Designing a minibinder against an archaeal ArsR family transcriptional regulator

The surface that the binder covered on this archaeal ArsR family transcriptional regulator centred on an exposed beta strand, which offered backbone hydrogen bonds flanked by aromatic and aliphatic side chains.

Target sequence: MTLERFNLIRSKKIGKTLHYFITDVSEDYDQFKIIFLNPLIPKILEEFFKDELIKVSTIGKALDMYSGTILYHIKKMKELDLLKSAKNQVGKKIHLVNIELLKRYNDYFKEPDFSILLKGL

Starting binder, 79 residues: MRVLIYLNGENFQVEVYRPDGELTKVIYIPKYFSARRVLNVLREILGRELSERELRELAAAAMAIREGRIPRYVLLVPQ

The predicted pose of the binder on its target:
């Protein structure tokens, strides 16, 4: 599932004219709205944005969370394409925040405000 | 070309006309969208045809229309 689907522009040709409809994106955004009800999710994303190599235990200490809880949230964020795992050139695991998705989310919903991450674009 | 924008019920209605008068595109944008959301929609659909200044001009016009300051707006785009 890609970021482009959140900007649900649909078109229909009627005669020679192309009609564009912007659907209410509530269905595609429901899972995002649900996960963002937890105020710690934006904070976890900020930690990975600041340091792609940050360890889960370090995030847990910073946010007063158990590592197992953070791992559960990482799994959910990957399922929603908010976060990607990769390896750097030396084989170390990194986590990449999907800034494009957060930008499109804030185009439609003001909360959470991801503006600090979006300003870097 | 000409780009006309006005409020039609619950939507901003944006109409794009060729110089010969042929209607080529109609865009329906929910009226509760912020200026930023209106701008993003217009950029995605018309960004190859309009400059950033022209896109911002239309988004500002949408806000003025919603506030009741003008009933419609026409953007004349030089060819």
């Amino acid at each position: 599932m890609t970021l482009e689907r959140f900007n649900l522009i649909r078109s229909k040709k009627i005669g020679k004219t192309l009609h564009y409809f912007i659907t209410d994106v509530s269905e595609d955004y429901d899972q995002f709205k649900i996960i963002f009800l937890n105020p710690l999710i934006p904070k976890i994303l900020e930690e990975f944005f600041k340091d792609e190599l940050i360890k889960v235990s370090t995030i847990g200490k910073a946010l007063d969370m158990y590592s197992g809880t953070i791992l559960y949230h990482i799994k959910k964020m990957k399922e929603l394409d908010l976060l990607k795992s990769a390896k750097n050139q030396v084989g170390k695991k990194i986590h990449l925040v999907n800034i494009e998705l957060l930008k499109r989310y804030n185009d439609y919903f003001k909360e959470p405000d991801f503006s600090i991450l979006l300003k870097g674009l | 070309m000409r780009v006309l924008i006005y409020l039609n019920g619950e939507n901003f209605q944006v109409e794009v006309y060729r110089p010969d008068g042929e209607l080529t595109k109609v865009i329906y944008i929910p009226k509760y969208f912020s200026a930023r959301r209106v701008l993003n929609v217009l950029r995605e659909i018309l960004g190859r045809e309009l400059s950033e200044r022209e896109l911002r001009e239309l988004a500002a016009a949408a806000m003025a229309i919603r506030e009741g300051r003008i009933p419609r707006y026409v953007l004349l785009v030089p060819q």

At the start, the binder's third strand paired with the target's Leu18 and Tyr20, and its first helix lay against the target's Ile9, Tyr20, Ile22 and Tyr108. All structures and binding outcomes here were computed by a model, and none was measured. Each round applied one edit to the parent sequence, meaning the best design so far, and only improvements were carried forward.

1. Pro30Tyr replaced a proline in the binder's third strand that rested on the target's Ile22. The edit seemed to diminish predicted affinity. The variant could not be placed reliably on the target, but a compact ring may suit this spot better than a bulky phenol.

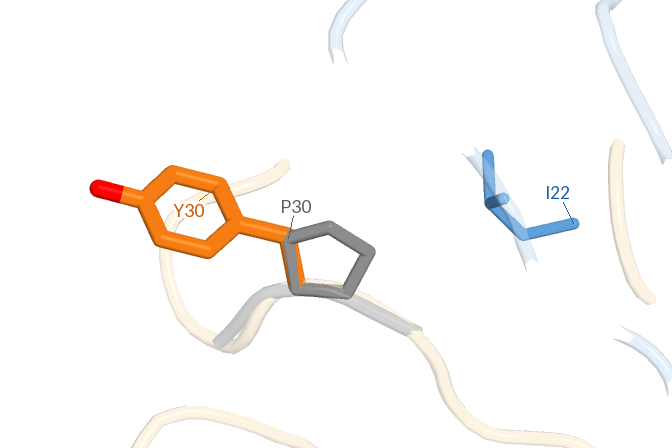
Pro30Tyr beside the target's Ile22, with the old side chain gray, the new one orange and target residues blue. These views use one predicted model apiece and draw its polar contacts as dashes; the text counts only contacts that most of the models share.

2. Tyr17Phe removed a hydroxyl from a second-strand binder residue with no steady target contact. The model suggested that this left affinity about where it was, and the edit was not kept. No dependable pose emerged, though the hydroxyl probably contributed little.

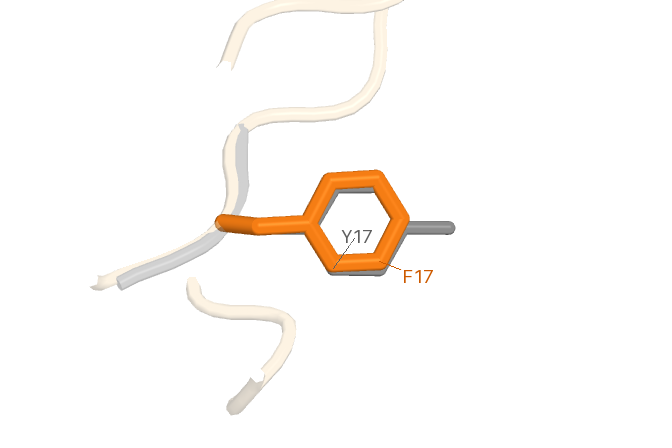
Tyr17Phe, with no target residue close enough to draw.

3. Lys25Leu changed a third-strand lysine that lay against the target's Tyr20. The change seemed to hurt predicted binding. Leucine's contacts were uncertain; lysine's long reach or positive charge may matter here.

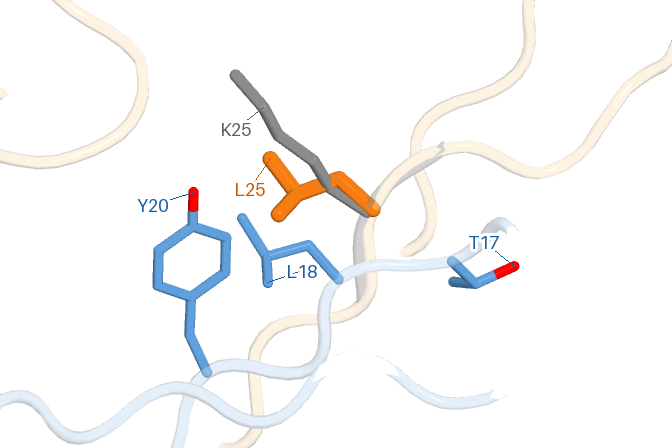
Lys25Leu near the target's Thr17, Leu18 and Tyr20.

4. Ile65Leu altered a residue in the binder's second helix that had no lasting contact with the target. It seemed to leave predicted affinity roughly intact, and the parent sequence stayed. The pose was unresolved, but a conservative swap outside the interface would plausibly do little.

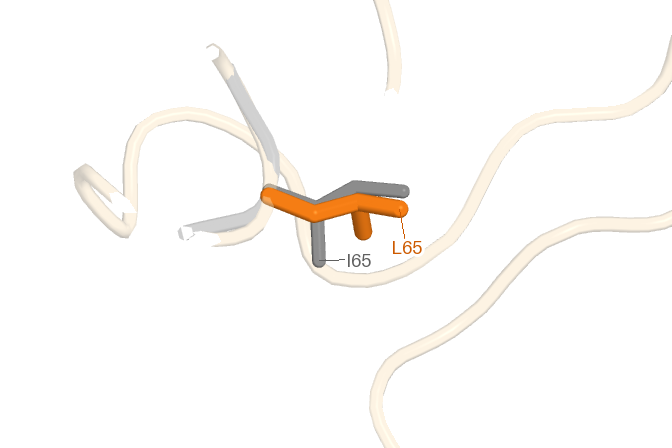
Ile65Leu, with no target residue within drawing distance.

5. Val26Asp replaced a third-strand valine that touched the target's His19 and made backbone hydrogen bonds with its Leu18 and Tyr20. The model suggested that affinity was lower than before. It gave no trustworthy pose, but burying a carboxylate amid paired strands would probably be costly.

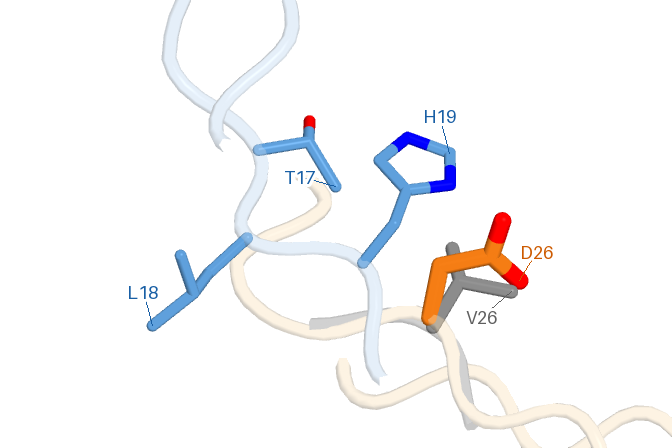
Val26Asp alongside the target's Thr17, Leu18 and His19.

6. Gln13Asn shortened a second-strand side chain that made no steady target contact. The change seemed to help predicted binding greatly, and it entered the parent sequence. Asn13 only grazed the target's Leu37, but the pose shifted. The binder's Asn8 now lay against the target's Phe109 and hydrogen-bonded to the backbone of its Lys110 and Glu111. The benefit was probably indirect, with the shorter amide letting the binder settle against this loop.

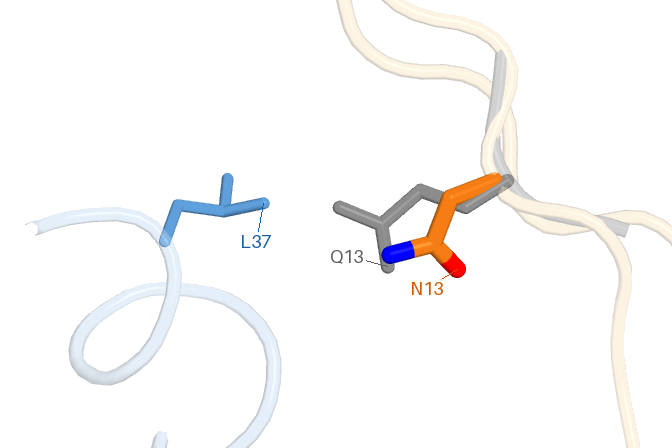
Gln13Asn near the target's Leu37.

7. Tyr28Val removed a third-strand tyrosine that contacted the target's His19, Phe21 and Lys33, hydrogen-bonded to that histidine, and paired with the backbone of the target's Tyr20. The edit seemed to diminish predicted affinity sharply. No reliable complex resulted. Valine suits strands, but presumably could replace neither the broad ring nor its hydroxyl.

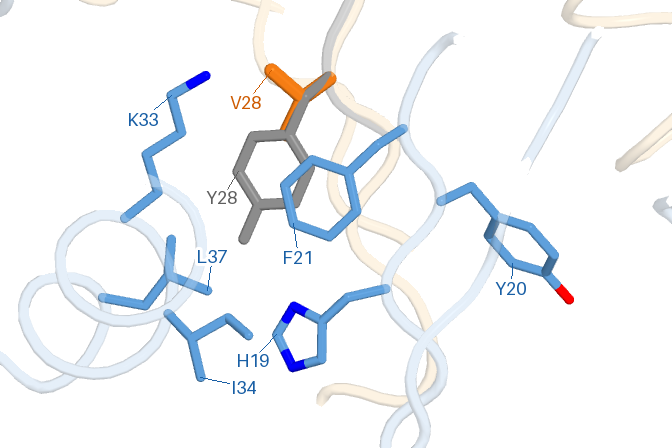
Tyr28Val among the target's His19, Tyr20, Phe21 and Lys33.

8. Asn8Lys changed the first-strand asparagine that touched the target's Phe109 and Glu111 and bonded to the backbone of its Lys110 and Glu111. The model suggested that this left affinity far lower. Lysine still touched Glu111 but bonded instead to the backbone of the target's Phe36. The binder's Glu10 lost its packing and backbone bond with the target's Tyr108. New contacts elsewhere, including the binder's Glu10 with the target's Lys110, apparently could not make up for the lost hydrogen bonds.

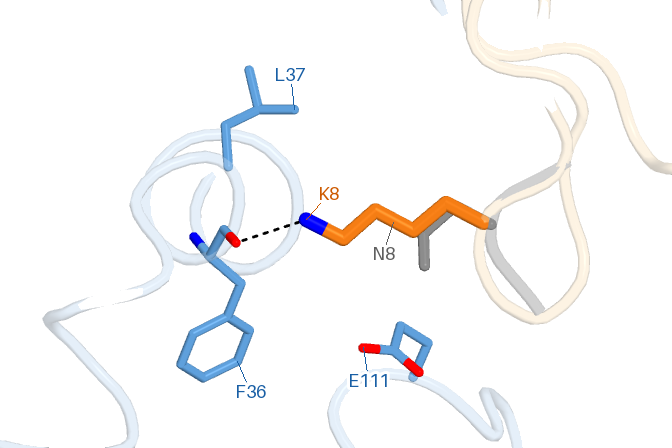
Asn8Lys with the target's Phe36, Leu37 and Glu111.

9. Glu15Asp shortened a second-strand glutamate that only brushed the target's Leu37. The change seemed to hurt predicted binding badly. The variant had no dependable pose, and so slight a contact does not explain the loss. Aspartate's poorer fit to beta strands may have contributed.

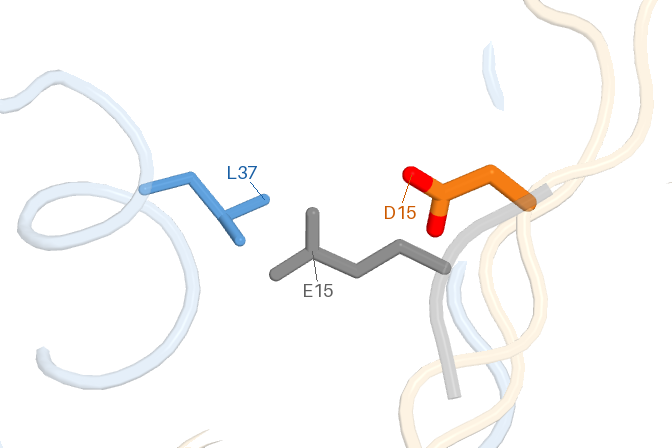
Glu15Asp near the target's Leu37.

10. Ile45Ala trimmed a first-helix residue that sat against the target's Ile9 and Tyr20. It seemed to enhance predicted affinity and joined the parent sequence. Alanine scarcely reached those two residues, but the binder's Glu44 gained packing and a hydrogen bond to the backbone at the target's Leu8, and the binder's Glu22 met the target's Lys16. Less bulk probably let the helix seat more closely.

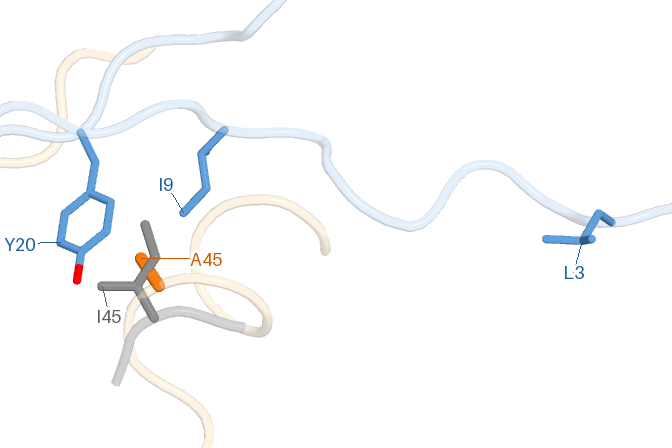
Ile45Ala with the target's Leu3, Ile9 and Tyr20.

11. Glu44Asn replaced the first-helix glutamate that touched the target's Asn7, Leu8 and Ile9 and bonded to the Leu8 backbone. The model suggested that affinity ended up much lower than before. Asparagine kept only the Ile9 contact, so lost reach, lost charge or both could have been responsible.

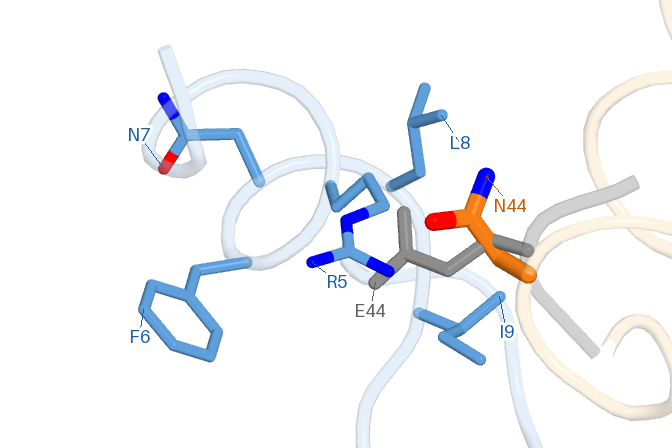
Glu44Asn beside the target's Arg5 through Ile9.

12. Leu23Tyr enlarged a binder loop residue that rested on the target's Thr17 and made a backbone hydrogen bond to it. The change seemed to hurt predicted binding severely. Tyrosine kept both interactions. The binder's Lys25 gained contact with the target's Leu18, while the binder's Glu22 parted from the target's Lys16. These small differences do not readily explain so large a drop.

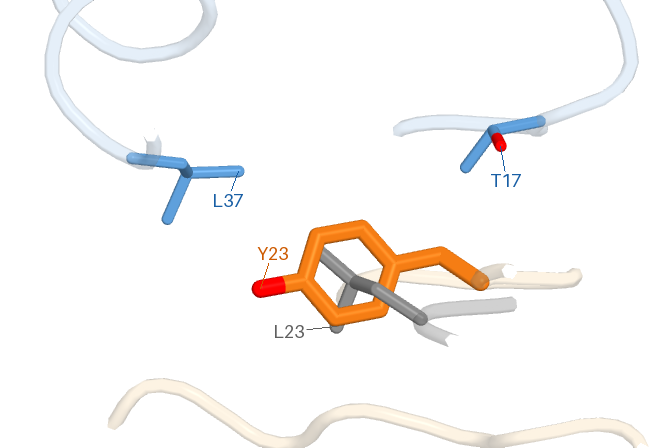
Leu23Tyr with the target's Thr17 and Leu37.

13. Glu44Arg reversed the charge of the helix residue that lay along the target's Asn7 to Ile9. It seemed to diminish predicted affinity greatly. Arginine touched the target's Leu8 and Ile9 but lost Asn7 and the hydrogen bond. A positive hydrogen-bond donor was probably a poor substitute for a negative acceptor.

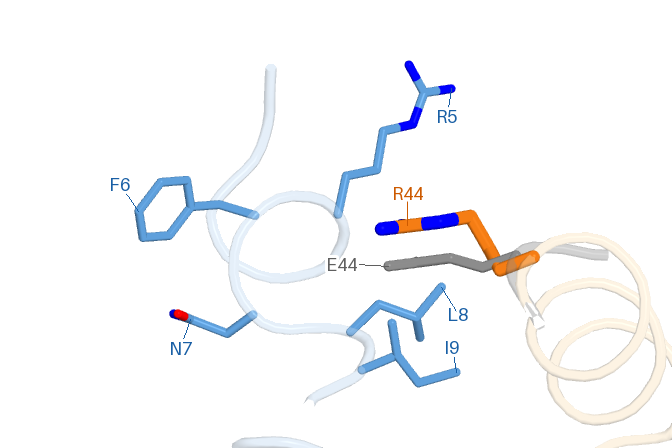
Glu44Arg beside the target's Arg5 through Ile9.

14. Ala45Leu added bulk where the binder's alanine lightly met the target's Ile9 and Tyr20. The model suggested that this left affinity far lower. The variant could not be confidently positioned. Since both leucine and isoleucine fared worse than alanine, space here was probably limited.

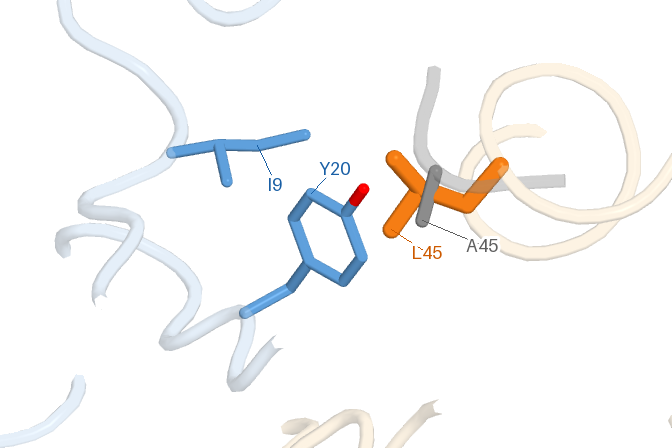
Ala45Leu near the target's Ile9 and Tyr20.

15. Lys25Glu put an acid in place of the third-strand lysine lying on the target's Tyr20. The change seemed to hurt predicted binding. Glutamate still touched Tyr20, so the contacts offer no explanation. Both leucine and glutamate removed the positive charge and shortened the side chain, and either feature may have counted.

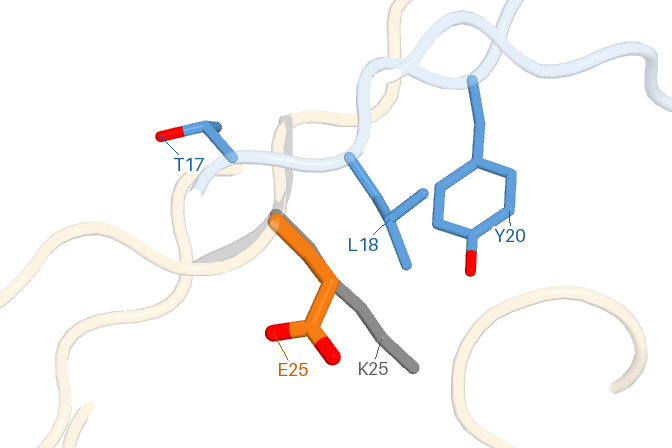
Lys25Glu near the target's Thr17, Leu18 and Tyr20.

16. Leu23Lys placed a charge at the binder loop position that touched and bonded to the target's Thr17. It seemed to diminish predicted affinity steeply. No reliable pose was found. Together with the tyrosine result, this suggested a preference for a medium-sized aliphatic side chain.

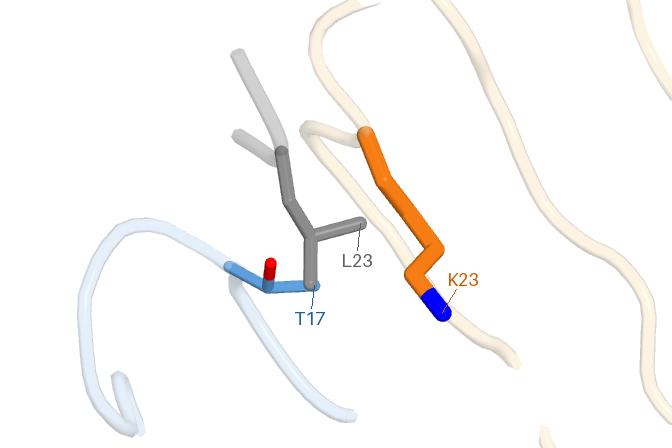
Leu23Lys beside the target's Thr17.

17. Glu44Gln put a neutral amide of similar size in place of the helix carboxylate bonded to the target's Leu8 backbone. The model suggested that affinity was much lower than before. Glutamine kept that bond and touched the target's Leu8 and Ile9, but no longer its Asn7, and the binder's Val26 lost the target's Leu37. All three replacements at this position removed the negative charge, which may therefore matter, although no salt bridge was seen.

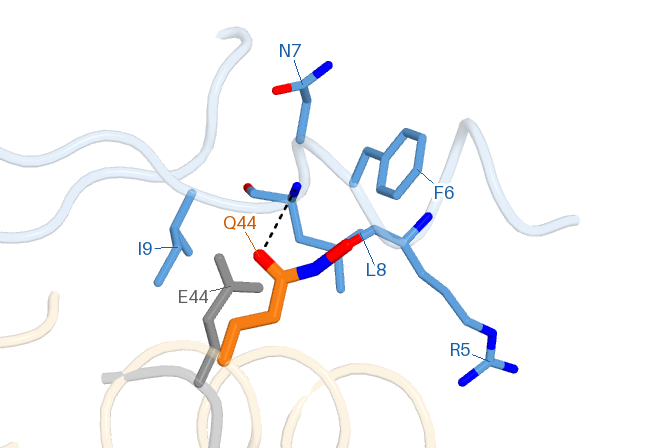
Glu44Gln beside the target's Arg5 through Ile9.

18. Asn11Glu changed a second-strand asparagine that hydrogen-bonded to the target's Lys33 and lay against its Phe109. The change seemed to help predicted binding, and it was kept. Glutamate retained the Phe109 contact and formed a salt bridge with Lys33. Giving that lysine an oppositely charged partner probably supplied the gain.

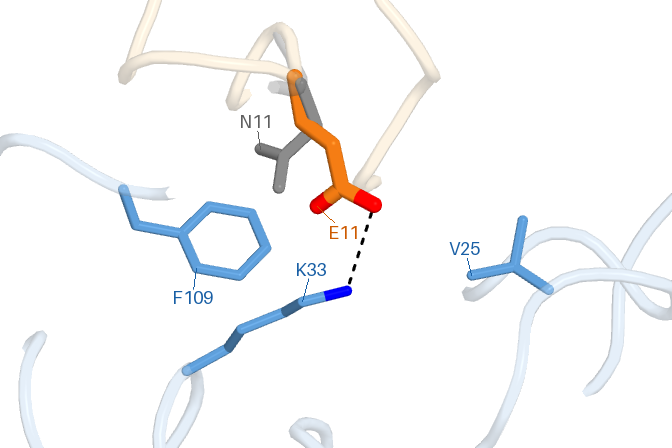
Asn11Glu with the target's Val25, Lys33 and Phe109.

The best design carried Gln13Asn, Ile45Ala and Asn11Glu. It was predicted to bind far better than the start, with a confidently modelled interface.

Final binder: MRVLIYLNGEEFNVEVYRPDGELTKVIYIPKYFSARRVLNVLREALGRELSERELRELAAAAMAIREGRIPRYVLLVPQ

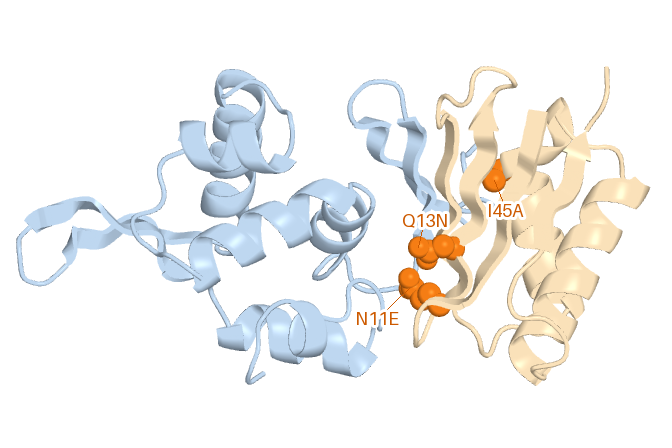
The whole final complex, with the target pale blue, the binder pale orange and the side chains that differ from the start as orange spheres.

Overall, the predictions favored a binder strand whose positions 24, 26 and 28 paired with the backbone of the target's Leu18 and Tyr20. Along that stretch of the binder they favored aliphatic Leu23 and Val26, long and positive Lys25, aromatic Tyr28 against the target's His19 and Phe21, and compact Pro30 against its Ile22.

Two further patches completed the modelled interface. In one, the binder's Asn8 amide and Glu10 backbone bonded to the target's backbone between Tyr108 and Glu111, while an acid at binder position 11 met the target's Lys33. A short amide at binder position 13 appeared to permit this arrangement. In the other, the binder's Glu44 reached the target's Leu8 backbone, apparently helped by a small neighbor at position 45.

In the binder, the predictions argued against bulk at 45, loss of the acid at 44, lysine at 8, aspartate at 15 or 26, tyrosine or lysine at 23, leucine or glutamate at 25, valine at 28 and tyrosine at 30.